# Designing a nanobody against a bacterial vacuolar ATPase F subunit

The target is the F subunit of a bacterial vacuolar H+-transporting two-sector ATPase.

Target sequence: MDFYVIGDEHMVLGFGLVGIPGTIVSSGDQMLDEIKSVIEKNVKIIMVNERIADSVRDKIETMILKMDFPLVIEIPDRNGPLPDRKSLRELLKSSIGFSL

Starting nanobody, numbered sequentially along the chain: QVQLQESGGGSVQAGGSLKLSCAASGRTSSINVAGWFRQAPGQDREFVATILSSGSTYYADSVKGRFTISRDNAKNTGYLQMNSLKPEDTAVYYCAASRRDVTFAAELYDYWGQGTQVTVSS

Here is the predicted structure of the unmutated complex.
Amino acid sequence: MDFYVIGDEHMVLGFGLVGIPGTIVSSGDQMLDEIKSVIEKNVKIIMVNERIADSVRDKIETMILKMDFPLVIEIPDRNGPLPDRKSLRELLKSSIGFSL
Amino acid sequence: QVQLQESGGGSVQAGGSLKLSCAASGRTSSINVAGWFRQAPGQDREFVATILSSGSTYYADSVKGRFTISRDNAKNTGYLQMNSLKPEDTAVYYCAASRRDVTFAAELYDYWGQGTQVTVSS
Repeated sequence: MDFYVIGDEHMVLGFGLVGIPGTIVSSGDQMLDEIKSVIEKNVKIIMVNERIADSVRDKIETMILKMDFPLVIEIPDRNGPLPDRKSLRELLKSSIGFSL
Repeated sequence: QVQLQESGGGSVQAGGSLKLSCAASGRTSSINVAGWFRQAPGQDREFVATILSSGSTYYADSVKGRFTISRDNAKNTGYLQMNSLKPEDTAVYYCAASRRDVTFAAELYDYWGQGTQVTVSS
């Protein structure tokens, strides 16, 4: 298989409609484990959910550093803010810290 | 270790219906996903349907609208309701299960049944 998708249910089922297989994960650690498994299947392109990949991006890059394949491509959930604007505000608030 | 056993196959005329069952035994708590595949004579094994851990379902285009996958977790049994059957649906049907939330890559399914024959005559 040439393409594989690793992300949330919406992303994985969406790519399934165009014939691309995938695995649904809920964490960066699960995503890393799936990338390791899929590499052994000689996949050419792995599409990963950008939001889930964010926490493990450096580990993904290290894993594939010396490989010609697979290419790992991050796919955003959607253009625009996260599905929950309250979650975005809480994330920004905790990222800036309480010293504001 | 998980064992899968299909039943409910048989012969039917075109336009008819069949309901396949897949009974799981052993360490069934390790199963997150159930699916059905089929293989016609001289053809490769083909994806039919999957039911994910969330309960969401996904179907091959060739069966969408005619087939319904379901499961009964209390009985450790999955089902494939096949309506409006066509001669092209003639195949050996396999149930499969996975420890991971995979969609339709057969090579990623961990457990397989022995298959049940479905024959649809015109």

All structures and outcomes here are computed, with no binding measurements behind them.

## Candidate 1: Arg100 to Lys, Ala105 to Phe, Ala106 to Pro

In the binder's CDR3 loop, Arg100 forms a salt bridge with target Glu34 and a hydrogen bond with Ser37. Ala105 only grazes target Met1, Tyr4 and Pro21, and Ala106 makes no lasting contact. What do these three mutations do together?

Result: The modelled interaction gets stronger, and this candidate becomes the parent, the design that further mutations build on. Lys100 keeps both polar links and adds target Thr23, while Pro106 stays clear. Phe105 spreads over target Gly16, Gly19, Ile20 and Pro21, where glycines plausibly leave room for a flat ring. No mutation can take sole credit from this comparison.

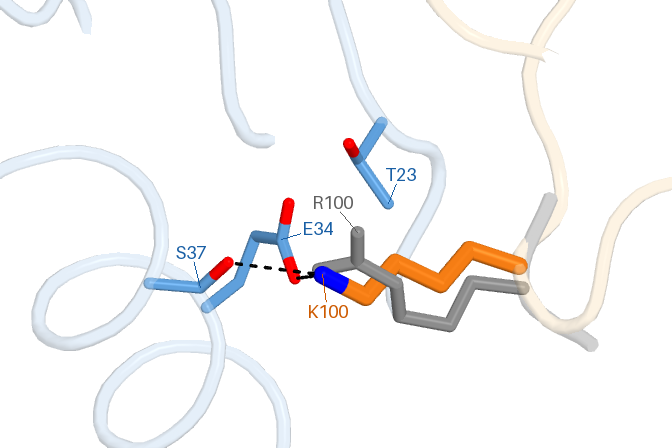
Arg100 to Lys beside target Thr23, Glu34 and Ser37, with the old side chain gray, the new one orange and target residues blue. Throughout, dashed lines are the polar contacts of just the one model drawn; a bond that most other predictions lack is treated as absent in the text.

## Candidate 2: Phe105 to Ile

The parent's Phe105 covers target Gly16, Gly19, Ile20 and Pro21. Can a branched hydrophobic side chain do the same job?

Result: The mutation is expected to reduce affinity sharply, so Phe105 stays. Ile105 reaches only target Pro21, suggesting that this patch needs breadth as well as hydrophobicity.

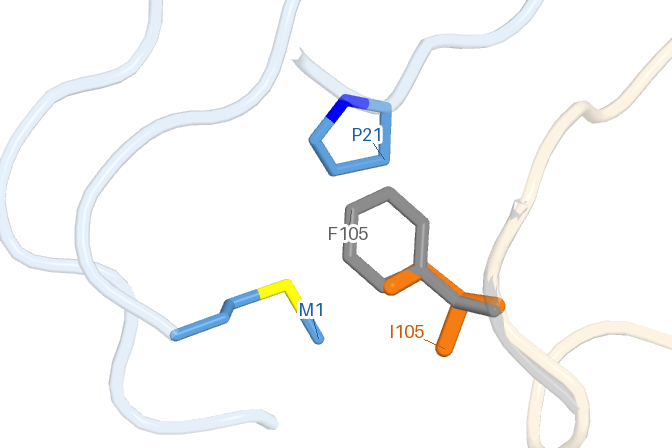
Phe105 to Ile near target Met1 and Pro21, with the old binder laid onto the new pose.

## Candidate 3: Val33 to Pro

Binder Val33, in CDR1, has no persistent contact with the target. What does a proline do there?

Result: Predicted affinity rises, making this the new parent. Pro33 also stays off the target. Elsewhere, binder Leu52 gains contact with target Leu13, Thr103 loses it, and Tyr58 gives up a hydrogen bond to target Glu9. These shifts do not clearly explain the gain; proline may steady the loop.

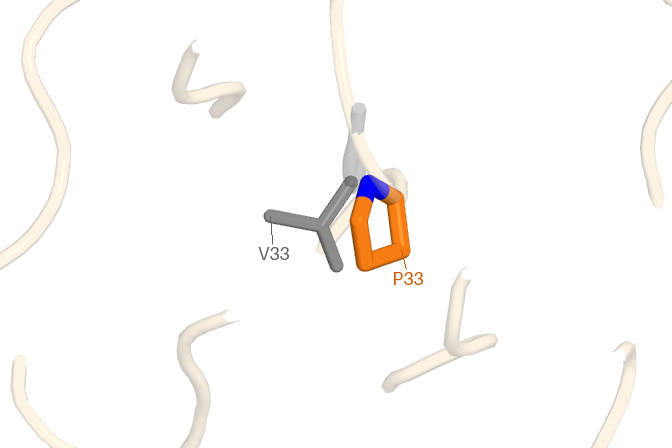
Val33 to Pro, with no target residue close enough to draw.

## Candidate 4: Asp101 to Pro

In CDR3, Asp101 rests against target Ile24, and their backbones share a hydrogen bond. How does proline fare here?

Result: The modelled interaction gets much weaker, and Asp101 is retained. Pro101 keeps both the contact and the bond, so the contacts offer no explanation. Its ring might strain the loop.

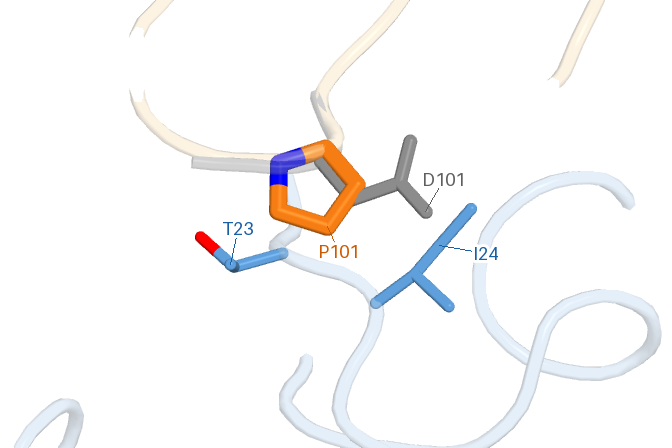
Asp101 to Pro beside target Thr23 and Ile24.

## Candidate 5: Lys100 to Asn, Phe104 to Arg, Leu108 to Phe

Binder Lys100 engages target Thr23, Glu34 and Ser37. Also in CDR3, Phe104 lies against target Leu13 and Gly16, and Leu108 against Tyr4 and Pro21. What follows from changing all three?

Result: Expected affinity falls steeply, and the parent stands. No reliable bound arrangement emerges, so new contacts cannot be read. Losing the charge at 100, placing one on a nonpolar patch at 104 and adding bulk at 108 could each contribute.

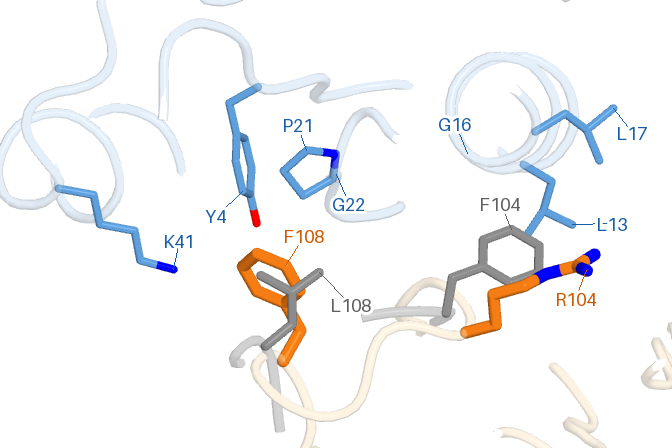
Leu108 to Phe and Phe104 to Arg, with target Tyr4, Leu13, Gly16, Leu17, Pro21, Gly22 and Lys41.

## Candidate 6: Val102 to Leu

Val102 of CDR3 sits against Thr23 on a target strand. What does an extra carbon do?

Result: The modelled interaction weakens greatly, so Val102 remains. Leu102 still meets Thr23, but contacts shift in CDR2, where binder Ser54 loses its hydrogen bond to target Glu9 and Tyr58 gains one. The longer side chain may alter how the binder sits.

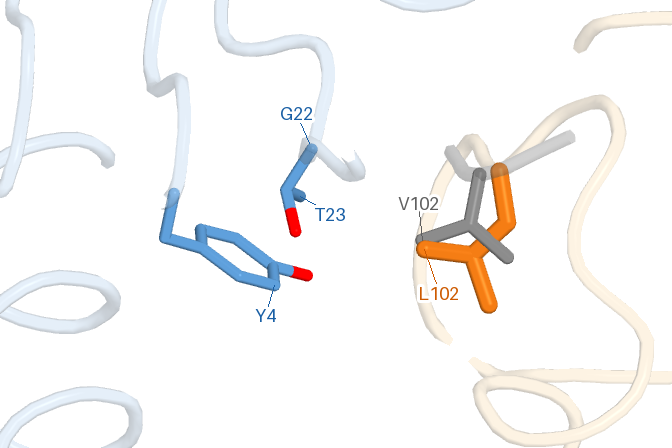
Val102 to Leu near target Tyr4, Gly22 and Thr23.

## Candidate 7: Phe105 to Met

Binder Phe105 still spans target Gly16, Gly19, Ile20 and Pro21. How does a long, flexible side chain compare?

Result: A large drop in affinity is predicted, and the parent is kept. Like isoleucine, Met105 touches only target Pro21. Flexibility apparently cannot replace the ring's flat face.

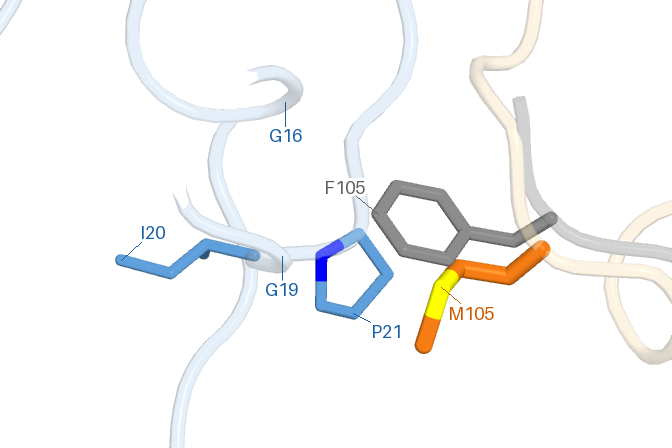
Phe105 to Met with target Gly16, Gly19, Ile20 and Pro21.

## Candidate 8: Ser56 to Glu

Ser56 in CDR2 hydrogen-bonds to Glu9 on a target helix. What happens with a longer, acidic residue?

Result: This is expected to reduce affinity, so Ser56 stays. Glu56 touches target Glu9 without the hydrogen bond, and the neighbouring negative charges probably repel.

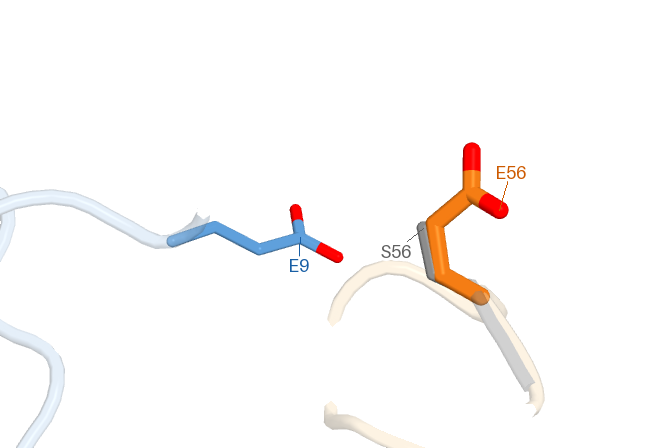
Ser56 to Glu beside target Glu9.

## Candidate 9: Val102 to Gly

Binder Val102 contacts target Thr23. What if its side chain is removed?

Result: The modelled interaction gets weaker, and valine is kept. Gly102 makes no lasting contact, and the hydrogen bonds from binder Asp101 to target Ile24 and from Lys100 to target Ser37 disappear. With leucine also disfavored, valine seems the appropriate size to hold this stretch against the strand.

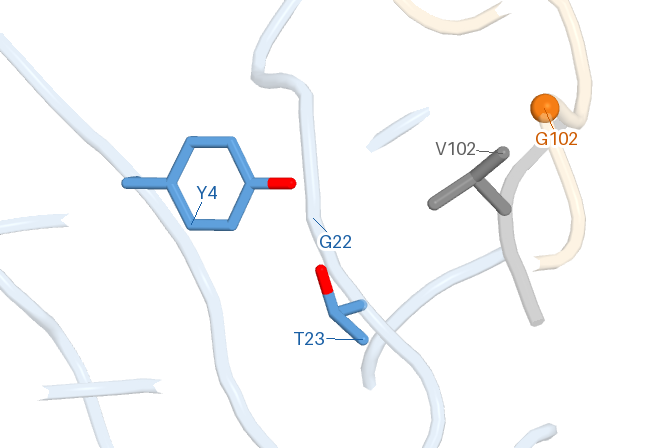
Val102 to Gly near target Tyr4, Gly22 and Thr23.

## Candidate 10: Thr103 to Met

Thr103 in CDR3 just brushes Leu13 on the target helix. How does a longer, nonpolar side chain behave?

Result: The mutation is expected to enhance affinity and is carried forward in a new parent. Met103 lies against target Val12 and Leu13, while binder Phe104 gains target Leu17 and Tyr58 regains its bond to Glu9. Methionine likely buries hydrophobic surface that threonine is too short to cover.

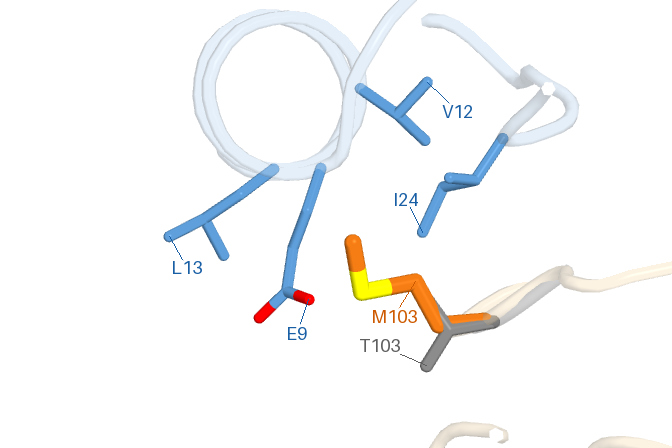
Thr103 to Met with target Glu9, Val12, Leu13 and Ile24.

## Candidate 11: Met103 to Thr, Phe105 to Ala, Pro106 to Ala

Binder Met103 touches target Val12 and Leu13, Phe105 covers the patch from Gly16 to Pro21, and Pro106 has no regular partner. What happens when all three return to their starting residues?

Result: The modelled interaction becomes far weaker, and the parent holds. Thr103 keeps only target Leu13, Ala105 merely skims Pro21, and Ala106 stays clear. Binder Val102 also loses target Thr23. Lost hydrophobic coverage is the likely cause, though the role of position 106 remains unresolved.

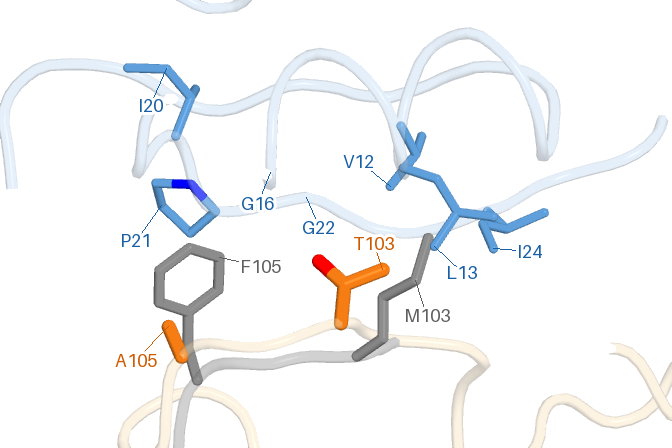
Met103 to Thr and Phe105 to Ala, with target Val12, Leu13, Gly16, Ile20, Pro21, Gly22 and Ile24.

## Candidate 12: Phe105 to Ile

The parent now carries Pro33 and Met103, with Phe105 still on target Gly16, Gly19, Ile20 and Pro21. How does isoleucine do in this setting?

Result: Predicted affinity again falls sharply, so Phe105 remains. Ile105 reaches target Gly19 and Pro21 but misses Gly16 and Ile20, which again points to a need for the broad ring.

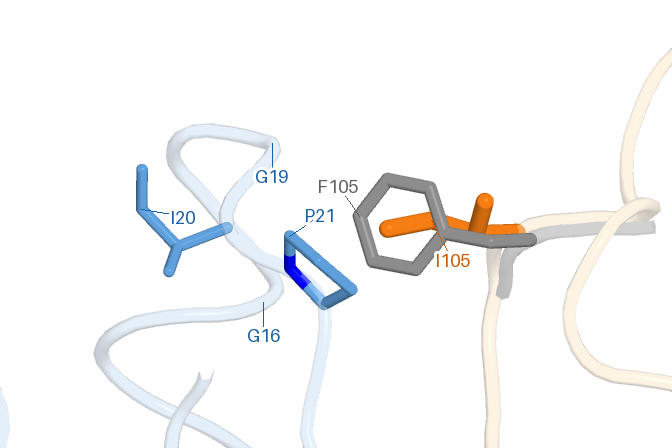
Phe105 to Ile with target Gly16, Gly19, Ile20 and Pro21.

## Candidate 13: Tyr58 to Gly

Tyr58 of CDR2 hydrogen-bonds to target Glu9 and leans on Leu13. What does glycine do in its place?

Result: The modelled interaction weakens, and Tyr58 stays. Gly58 has no sustained contact with the target. The cost could come from the missing contacts or from glycine loosening the binder's backbone.

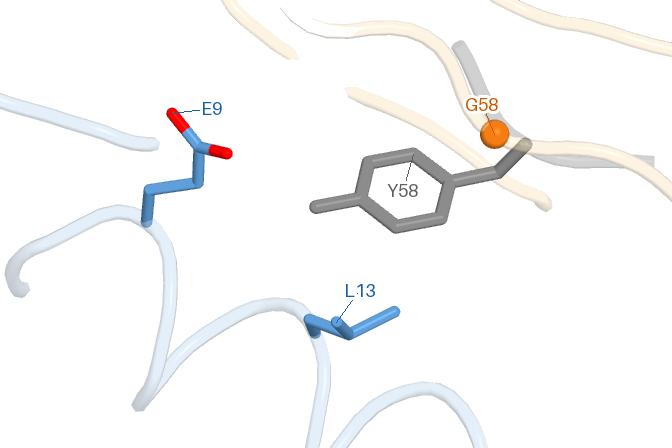
Tyr58 to Gly near target Glu9 and Leu13.

## Candidate 14: Phe104 to Tyr

Binder Phe104 lies along the target helix at Leu13, Gly16 and Leu17. What difference does a hydroxyl make?

Result: It is expected to reduce affinity, leaving the parent in place. Tyr104 keeps target Leu13 and Gly16 but loses Leu17, and binder Met103 slips off target Val12. The polar tip probably fits this nonpolar surface poorly.

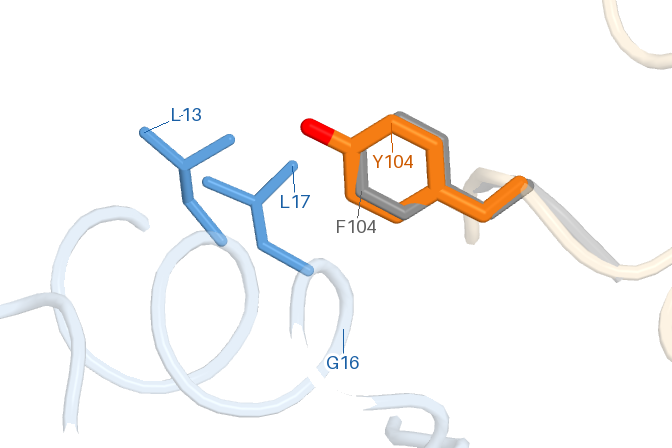
Phe104 to Tyr with target Leu13, Gly16 and Leu17.

## Candidate 15: Ser56 to Asn, Lys100 to Asp, Leu108 to Ile

Binder Ser56 bonds to target Glu9, Lys100 engages Thr23, Glu34 and Ser37, and Leu108 meets Tyr4 and Pro21. How does this combination fare?

Result: Computed affinity declines, and none of the mutations is kept. Asn56 and Ile108 preserve the old contacts. Asp100 keeps target Thr23 and hydrogen-bonds to Gln30, but loses Ser37 and trades the salt bridge for a negative charge near Glu34. That reversal is the likeliest cause, although it is not tested alone.

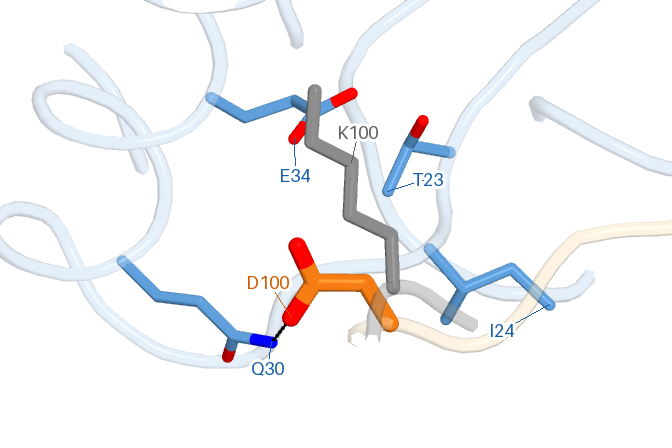
Lys100 to Asp with target Thr23, Ile24, Gln30 and Glu34, the old binder laid onto the new pose.

## Candidate 16: Tyr58 to Pro

The parent's Tyr58 contacts target Glu9 and Leu13. What if proline replaces it?

Result: Expected affinity is essentially unchanged, and the parent is retained. Pro58, like Gly58, makes no lasting contact, so lost contacts alone cannot explain glycine's penalty. Backbone rigidity may matter more here.

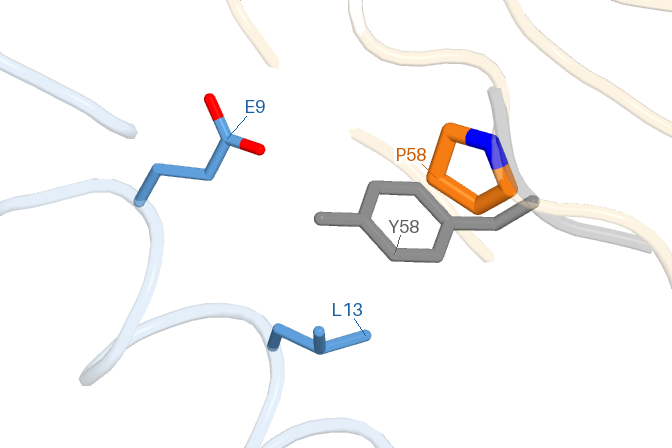
Tyr58 to Pro near target Glu9 and Leu13.

## Candidate 17: Leu108 to His

Binder Leu108 rests on target Tyr4 and Pro21. How does a polar ring compare?

Result: The modelled interaction gets much weaker, so Leu108 stays. His108 touches the same residues, leaving the loss unexplained by contacts alone. Burying its polar nitrogens may be costly.

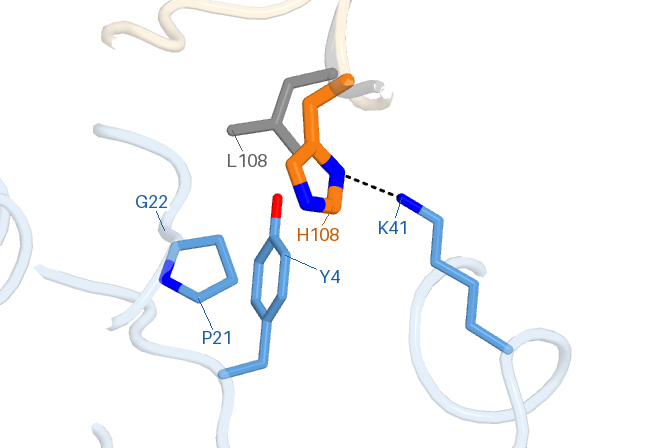
Leu108 to His with target Tyr4, Pro21, Gly22 and Lys41.

## The final design

Candidate 10 is the best overall, with a confidently modelled interface and far higher predicted affinity than the start. It carries Val33 to Pro, Arg100 to Lys, Thr103 to Met, Ala105 to Phe and Ala106 to Pro.

Final sequence: QVQLQESGGGSVQAGGSLKLSCAASGRTSSINPAGWFRQAPGQDREFVATILSSGSTYYADSVKGRFTISRDNAKNTGYLQMNSLKPEDTAVYYCAASRKDVMFFPELYDYWGQGTQVTVSS

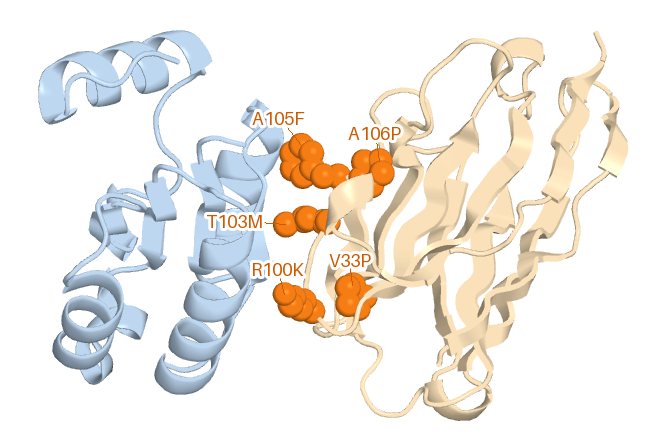
The whole final complex, with the target pale blue, the binder pale orange and side chains that differ from the start as orange spheres.

## What this target wants from a binder

The predictions favor a closely fitted hydrophobic CDR3. Binder Phe105 covers target Gly16, Gly19, Ile20 and Pro21, where isoleucine and methionine fall far short. Met103 and Phe104 cover the target helix at Val12, Leu13, Gly16 and Leu17, and Leu108 meets Tyr4 and Pro21. Along the target strand, binder Val102 suits Thr23 while the backbone of Asp101 pairs with Ile24.

Around this core, the models favor hydrogen-bond donors such as binder Ser54 and Ser56 at target Glu9. They probably also favor a positive charge at binder position 100 facing target Glu34, though that position only changes alongside others. Proline helps at binder position 33 without touching the target, and Tyr58 is replaceable by proline.

In the binder, the predictions argue against acidic side chains facing the target's glutamates, polar groups at 104 or 108, leucine or glycine at 102, proline at 101 and glycine at 58.